# A nanobody against a Caballeronia DUF3717 domain

A tyrosine lies at the heart of a largely helical site on the target, a DUF3717 domain-containing protein from an unclassified Caballeronia. Nonpolar side chains, arginines and acidic residues surround it. The binder was a nanobody, numbered here sequentially along its chain and not by an antibody scheme.

Target sequence: MSVFTILDVERAINYWRELKPAGQDAALCREARVLADAYGQMIFSHADAIDTSSLSSEQIQALTSALDQRGPSG

Starting nanobody: QVQLQESGGGLVQAGSSLRLACAATGSISDIVFMGWYRQAPGKQRGMVAIITVGGATYYADSVKGRFTISRDNAKNTVYLQMNSLKPEDTATYYCHARKFITLYVPPDKNNYWGQGTQVTVSS

Here is the predicted structure of the unmutated complex.
């Protein structure tokens, strides 16, 4: 059973913000937006971690893609 | 910098409604959610409702079903519709915005607060 920490979620949001910067309308990319939902859930519930069973497949994919891409090259 | 301006508070009778508004200006492109917190005298500040940039909403149990948070993206304004108000809803209501900033910034640097607006509900 996988869990993600609130720091993992924050880091993933920042990854997507840097990879796909906001456009002219200042909107966050879709990946950052769906992760903001998970982040809001964690803040609401005072959770330091969130179980993958509580996340949508899109949220899981956005998290895992961001965290897998954070290799040594930075 | 993000600046938050609340409006809409007041003194009302129990059972009445109020609508709070919070307009965000400044460097708003990095805001990931906005919401409302409240603090009654002698109590710690508590979360009331949040709305994410993705549109998800979350409410404290004490207000669920009575309060509705919404966002007008064109005006970068968040509203809190407060129905069926009770004396225990009496508090200073603070608008809150959570911003993501890249490169290790302390958590207190990514939270922004309004000045607060008073809601008083008399029985």
């Amino acid at each position: 059973m996988s869990v993600f920490t609130i720091l993992d979620v924050e880091r993933a949001i920042n990854y997507w913000r840097e990879l796909k910067p906001a456009g002219q309308d200042a909107a966050l990319c879709r990946e950052a937006r769906v992760l903001a939902d998970a982040y809001g859930q964690m803040i609401f519930s005072h959770a330091d971690a969130i179980d993958t069973s509580s996340l949508s497949s899109e949220q899981i994919q956005a998290l895992t893609s961001a965290l897998d891409q954070r290799g040594p090259s930075g | 910098q993000v600046q938050l301006q609340e409006s809409g508070g007041g003194l009302v009778q129990a059972g009445s409604s109020l609508r709070l508004a919070c307009a965000a200006t400044g460097s708003i492109s990095d805001i990931v959610f906005m919401g409302w917190y409240r603090q009654a005298p002698g109590k710690q500040r508590g979360m009331v409702a949040i709305i994410t940039v993705g549109g998800a909403t979350y409410y404290a149990d004490s207000v669920k079903g009575r309060f509705t948070i919404s966002r007008d993206n064109a005006k970068n304004t968040v509203y809190l519709q407060m129905n069926s108000l009770k004396p225990e809803d009496t508090a200073t209501y603070y608008c809150h915005a959570r911003k993501f900033i890249t490169l290790y910034v302390p958590p207190d640097k990514n939270n922004y607060w309004g000045q607060g607006t008073q809601v008083t509900v008399s029985s």

All structures and effects on binding were computed, and none was measured. Each mutant was built from the best design so far and compared with it, and swaps were carried forward only where stated.

## CDR2 and the CDR3 flank

Introduced together into the binder, Ile50 to Gly and Thr102 to Gly left predicted affinity roughly conserved. Ile50, in CDR2, had rested on target Gly40, while Thr102, in CDR3, had only grazed target Asn14. Glycine removes the side chain and loosens the backbone. The mutant could not be placed reliably on the target, so this was weak evidence that either side chain was dispensable.

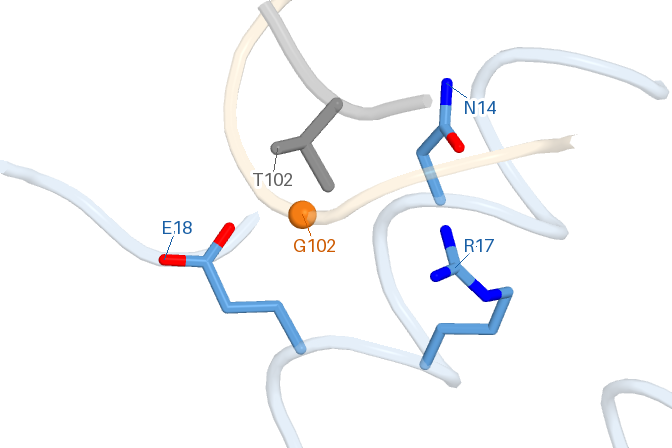
Binder Thr102 to Gly near target Asn14, Arg17 and Glu18, with the old side chain gray, the new one orange and target residues blue. Each close-up shows one of several predicted models, with close polar atoms joined by dashes; some don't hold up in repeat predictions, and the text doesn't count them.

Swapping Tyr58 to Thr and Phe100 to Lys was predicted to make binding weaker. In CDR2, Tyr58 had hydrogen-bonded to the backbone of target Asp37 and covered Gly40, Gln41 and Phe44. In CDR3, Phe100 had lain against target Ile13 and Arg17. The new geometry was uncertain, but threonine's shorter reach and a lysine charge near arginine were both plausible costs.

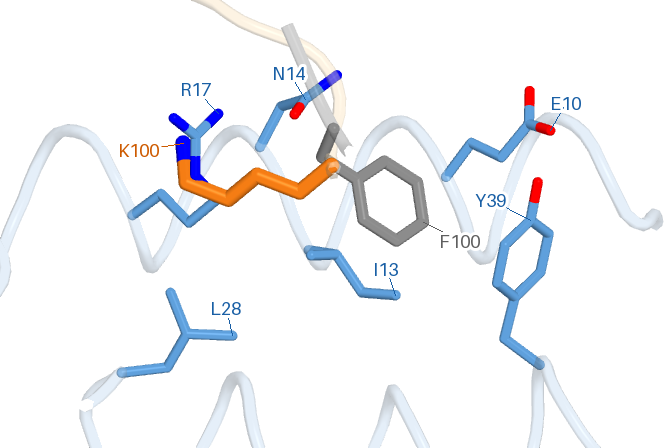
Binder Phe100 to Lys, laid onto the earlier pose, near target Ile13, Asn14 and Arg17.

With the starting design still the baseline, the CDR2 swaps Gly54 to Ile and Tyr59 to Phe lowered predicted affinity. Gly54 had been at the fringe of target Arg33 and Asp37, and Tyr59 had brushed target Phe44. No dependable pose emerged. A branched hydrocarbon may have suited the charged pair poorly, although the swaps were not separated.

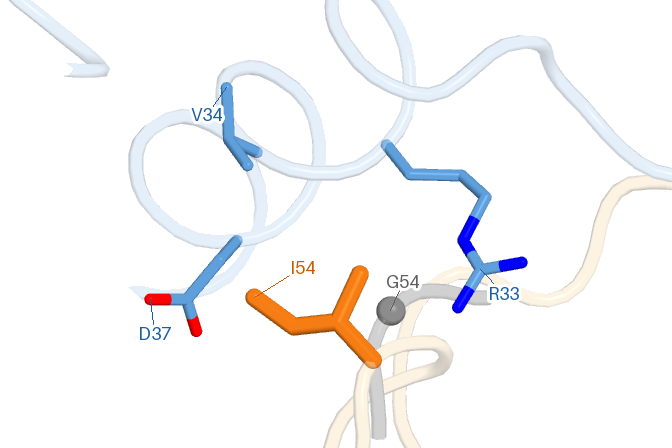
Binder Gly54 to Ile beside target Arg33, Val34 and Asp37.

With Thr52 changed to Ser, the binder was expected to hold the target more loosely. This CDR2 threonine had contacted target Ala36 and Asp37, hydrogen-bonding to the latter. Serine keeps the hydroxyl but lacks the methyl group, which suggested that branching or nonpolar bulk mattered here, though the mutant's placement was unresolved.

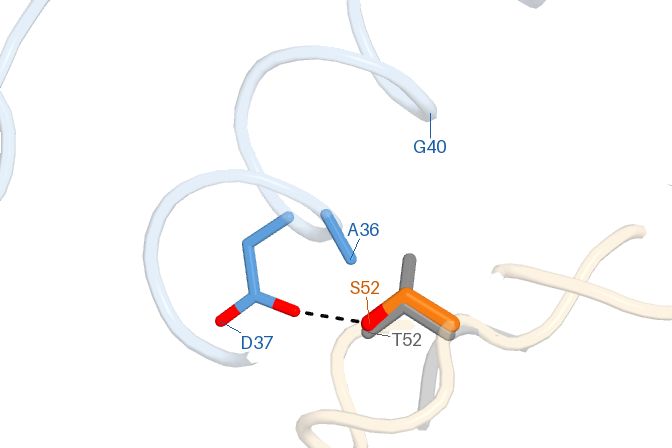
Binder Thr52 to Ser near target Ala36, Asp37 and Gly40.

Carrying Gly54 to Asn, the binder was improved in predicted binding. Where glycine had scarcely reached target Arg33 and Asp37, asparagine lay against both and hydrogen-bonded to each. An amide can both donate and accept hydrogen bonds, which probably suited these polar neighbors. Although binder Val32 lost its contact with target Tyr39, this mutant became the best design so far.

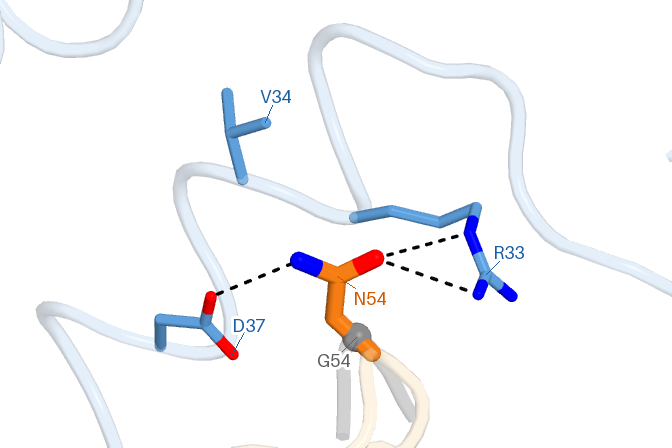
Binder Gly54 to Asn with target Arg33, Val34 and Asp37.

Introducing Ala56 to Asn and Ile101 to Leu compromised the computed affinity. Ala56, in CDR2, had sat against target Asp37, and the backbone of Ile101, in CDR3, had hydrogen-bonded to target Asn14. The former contacts did not explain the decline, and the new ones could not be established.

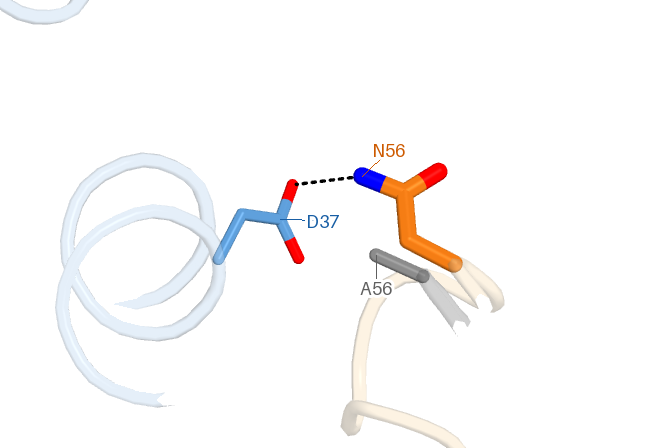
Binder Ala56 to Asn next to target Asp37.

## CDR1 and the surface around Tyr39

On the prediction for Phe33 to Tyr with Phe100 to Gln, binding became far weaker. Phe33, in CDR1, had covered target Tyr39, Gly40 and Ile43, and Phe100 had covered target Ile13 and Arg17. Both swaps added polarity to packing surfaces, and glutamine also removed a ring. With no trustworthy pose, the loss could not be apportioned.

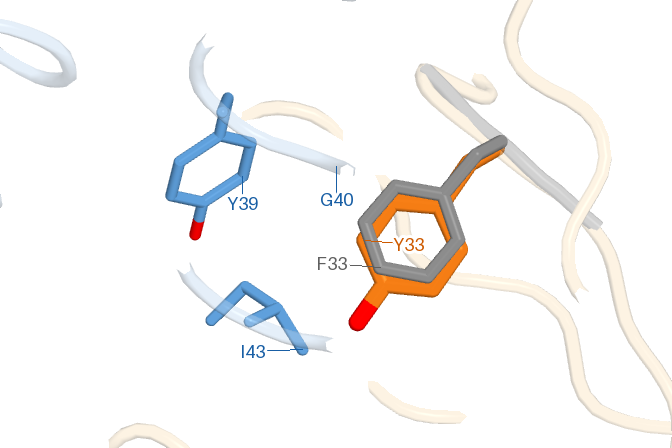
Binder Phe33 to Tyr, laid onto the earlier pose, with target Tyr39, Gly40 and Ile43.

Relative to the best design so far, Val32 to Ala with Phe100 to Asn lowered predicted affinity. Val32, in CDR1, had by then settled against target Ala36. Alanine offered less nonpolar surface there, and asparagine offered less than the ring had to target Ile13 and Arg17. Lost packing was a reasonable inference, but the arrangement of the complex remained in doubt.

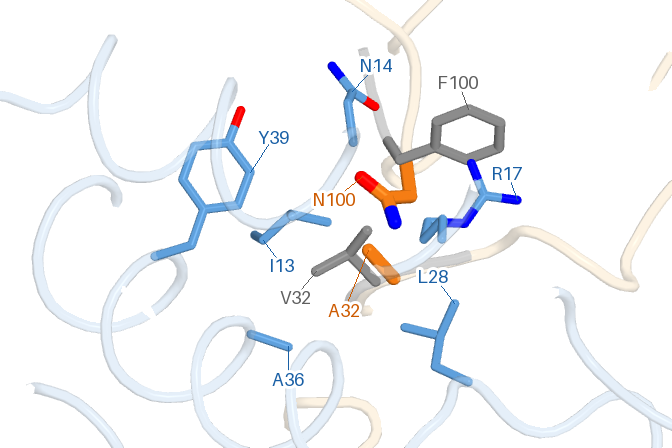
Binder Val32 to Ala and Phe100 to Asn, laid onto the earlier pose, near target Ile13, Arg17, Ala36 and Tyr39.

Once Val32 was changed to Arg, the binder was modelled to bind much more loosely. A long, charged side chain replaced a compact one against target Ala36, and no credible pose was found. Crowding, or the cost of burying a charge, may have been responsible.

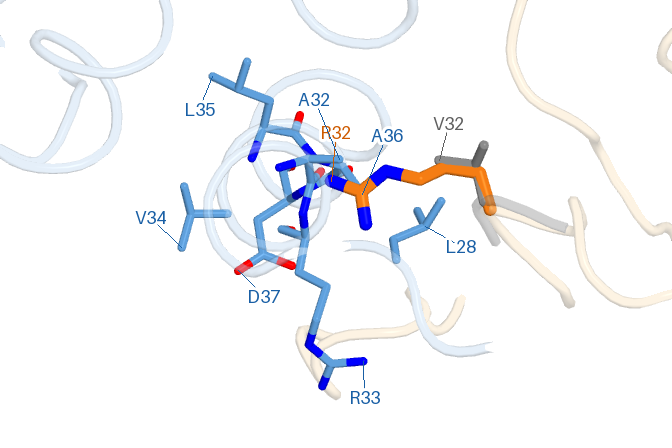
Binder Val32 to Arg, laid onto the earlier pose, near target Leu28, Arg33, Ala36 and Asp37.

Carrying Val32 to Ile and Thr52 to Val, the binder was greatly improved in predicted binding. The pose shifted, and Ile32 met target Glu10 and Tyr39 instead of Ala36. Val52 gave up threonine's hydrogen bond to target Asp37 and only skimmed Ala36, Tyr39 and Gly40. It retained the branched shape that serine had lacked, so shape may have mattered more than the hydroxyl.

Elsewhere, binder Ile50 moved from target Gly40 to Ile43. Binder Asn54 traded packing against target Asp37 for Ala36 and gained a hydrogen bond to the Arg33 backbone, while binder Asp30 lost its packing against target Arg17. The benefit could not be assigned to either swap alone, and both were carried forward.

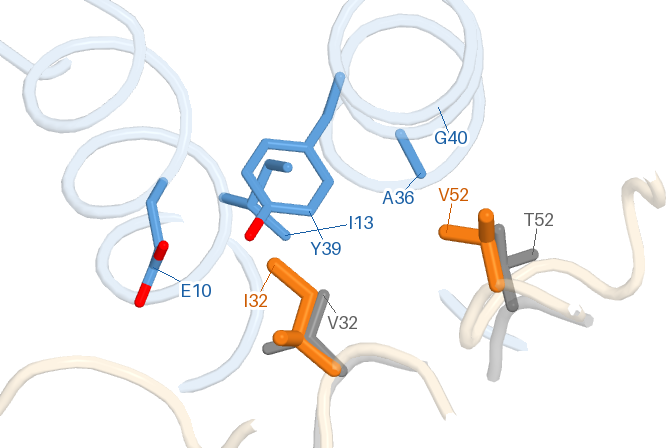
Binder Val32 to Ile and Thr52 to Val, with the old binder laid onto the new pose, near target Glu10, Ala36, Tyr39 and Gly40.

Introduced into CDR2, Val53 to Ile gave an improved predicted affinity. Both side chains leaned on Leu28, in a target loop, so no new partner explained the gain. The extra carbon may have filled this hydrophobic contact more completely. The swap was retained.

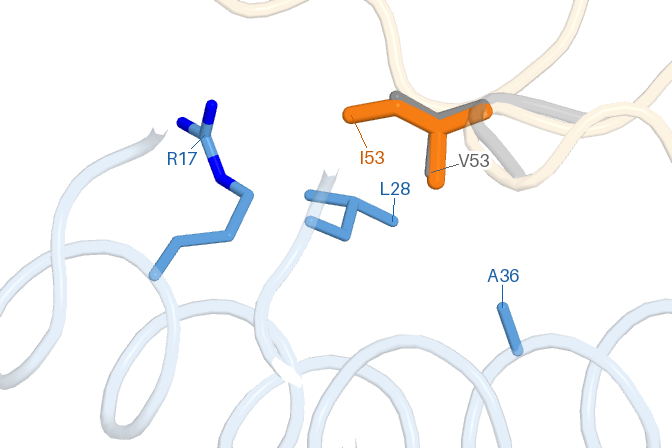
Binder Val53 to Ile near target Arg17, Leu28 and Ala36.

Together, Ile32 to Asn and Tyr59 to Phe were predicted to make binding far weaker. Asn32 stayed against target Tyr39 and formed a hydrogen bond to it, but lost the contact with Glu10. Position 59 remained marginal to target Phe44. The changed contacts pointed to the loss of nonpolar bulk at position 32, although Phe59 could not be cleared, having also appeared in an earlier mutant that fared worse.

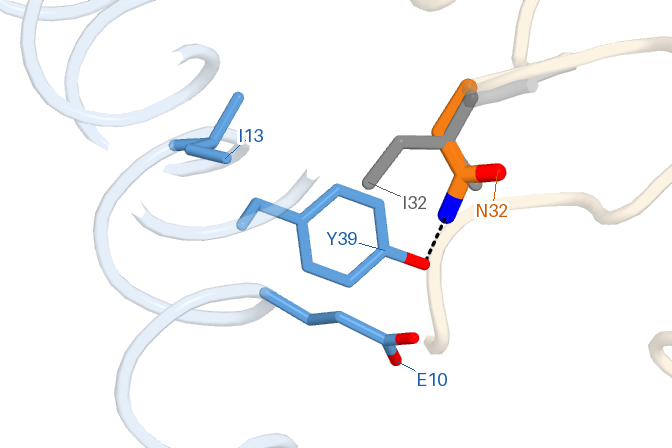
Binder Ile32 to Asn with target Glu10, Ile13 and Tyr39.

Against the best design so far, Phe33 to Tyr alone kept predicted affinity near baseline. Either ring covered target Tyr39 and Ile43, and the hydroxyl added no hydrogen bond to the target. This cast suspicion on Gln100 in the earlier double mutant, though the pose had since shifted. Phe33 was kept.

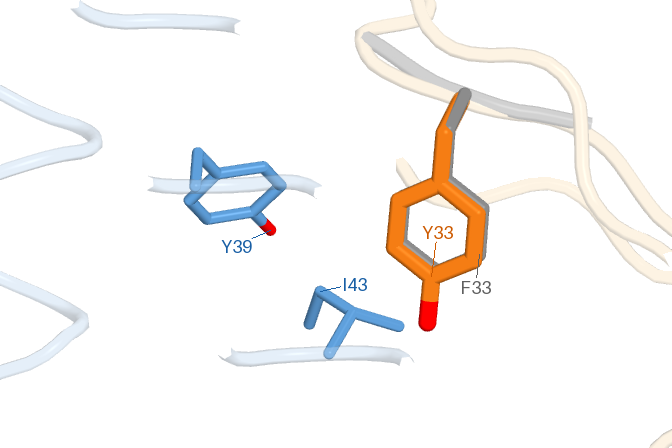
Binder Phe33 to Tyr against target Tyr39 and Ile43.

## The polar borders and the aromatic center

With Asp30 changed to Trp in CDR1, the binder was expected to bind more loosely. Aspartate had formed a salt bridge with target Arg17, whereas tryptophan merely lay against it. Binder framework residue Met47 also lost contact with target Ile43. The bulky ring was apparently a poor substitute for a small polar partner.

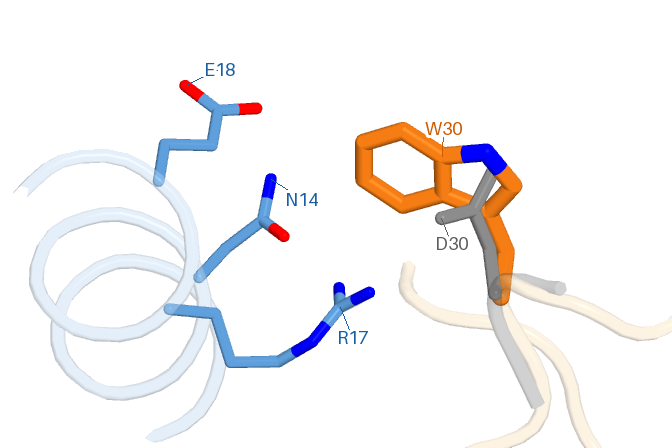
Binder Asp30 to Trp near target Asn14, Arg17 and Glu18.

Carrying the CDR3 swaps Ile101 to Thr and Pro107 to Ser, the binder was improved in computed binding. Ile101 had packed against target Leu7 and Glu10, with its backbone hydrogen-bonded to Glu10. Thr101 kept the Leu7 contact and bonded to Glu10 through its side chain, a natural role for a hydroxyl beside a carboxylate. Ser107 reached target Leu7, whereas proline had made no persistent contact. Binder Met47 lost its contact with target Ile43. Both swaps were kept, their separate contributions unknown.

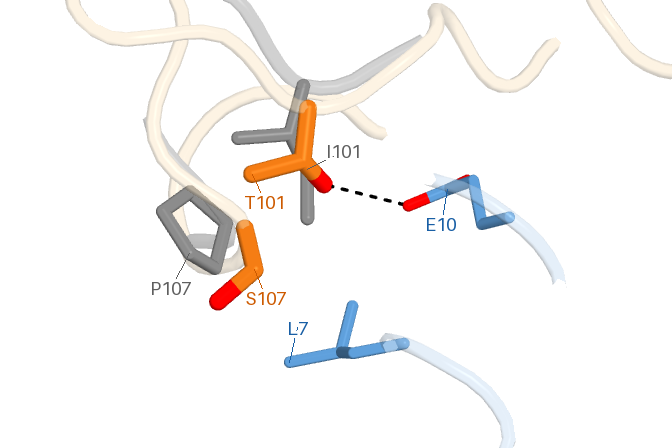
Binder Ile101 to Thr and Pro107 to Ser with target Leu7 and Glu10.

Introducing Asn54 to Phe severely compromised predicted affinity. Asparagine had hydrogen-bonded to target Asp37 and the Arg33 backbone while touching Arg33 and Ala36. Phenylalanine lay against target Leu28, Ala32 and Arg33 but made neither bond. Taken with the glycine and isoleucine results, this suggested that hydrogen bonding mattered more here than bulk.

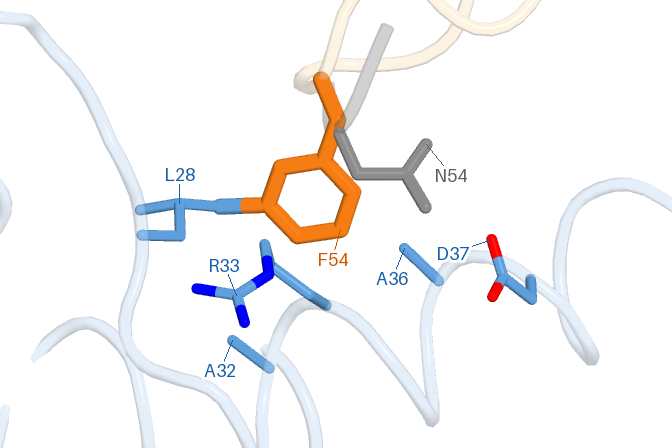
Binder Asn54 to Phe among target Leu28, Ala32, Arg33, Ala36 and Asp37.

Swapping Asp30 to Asn was predicted to make binding little different. A hydrogen bond replaced the salt bridge to target Arg17, and binder Met47 regained contact with target Ile43. A small polar group seemed sufficient even without a charge. Asp30 stayed in place.

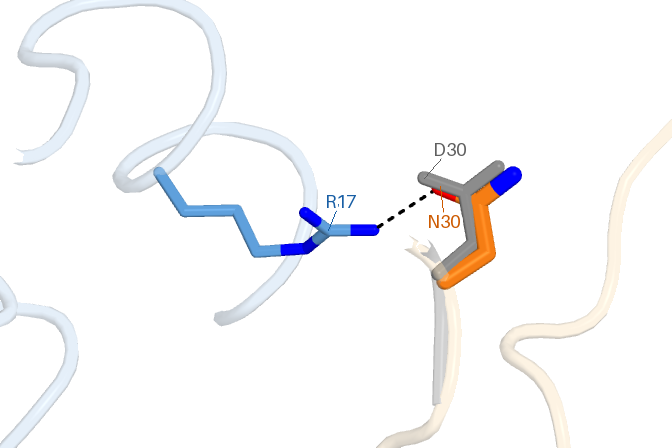
Binder Asp30 to Asn beside target Arg17.

With the best design so far as the baseline, Phe33 to Ala and Ala56 to Val sharply lowered predicted affinity. Ala33 hardly reached target Tyr39 and Ile43, while position 56 stayed peripheral to target Asp37. New contacts did not compensate: the backbone of binder Ser29 bonded to target Arg17, binder Val52 met target Ala36, and binder Tyr58 bonded to the target Gln41 backbone. Removal of the ring was the likelier cause, although it was not tested alone.

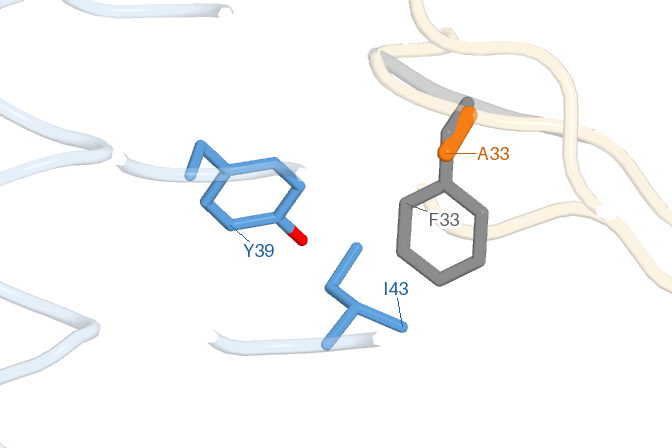
Binder Phe33 to Ala opposite target Tyr39 and Ile43.

## The interface as a whole

The best design overall combined Val32 to Ile, Thr52 to Val, Val53 to Ile, Gly54 to Asn, Ile101 to Thr and Pro107 to Ser. It was predicted to bind far better than the starting nanobody, with a confidently modelled interface.

Final nanobody: QVQLQESGGGLVQAGSSLRLACAATGSISDIIFMGWYRQAPGKQRGMVAIIVINGATYYADSVKGRFTISRDNAKNTVYLQMNSLKPEDTATYYCHARKFTTLYVPSDKNNYWGQGTQVTVSS

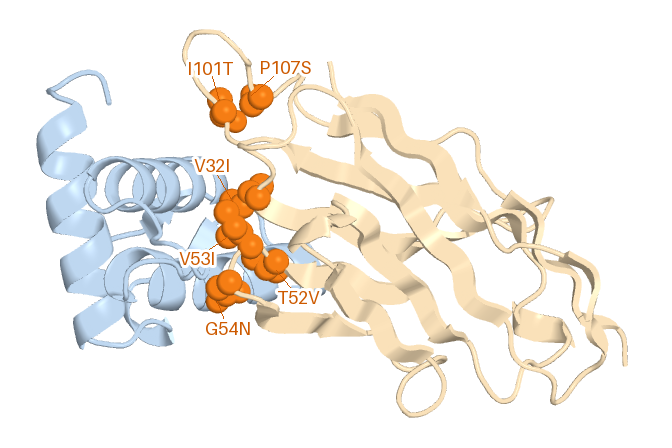
The final complex, with the target pale blue, the binder pale orange and side chains differing from the start as orange spheres.

At the center, the predictions favored nonpolar cover for target Tyr39 and Ile43, supplied by binder Ile32, Ile50 and an aromatic ring at position 33. They also favored isoleucine at binder position 53, against target Leu28, and a branched residue at 52. Binder Phe100 spanned target Glu10, Ile13, Asn14 and Arg17, and every mutant replacing it fared worse, though always with another swap. Binder Tyr58 and Met47 covered target Phe44, while binder Arg98, never varied, paired with target Glu10 and hydrogen-bonded to Tyr39.

At the borders, the predictions favored small polar side chains: asparagine at binder position 54 for target Arg33 and Asp37, aspartate or asparagine at 30 for target Arg17, and Thr101 together with Ser107 for target Glu10 and Leu7. They disfavored large rings at binder positions 30 and 54, serine at 52 and arginine at 32. Less directly, they argued against shrinking binder positions 32, 33 and 100 or making 32 or 100 polar.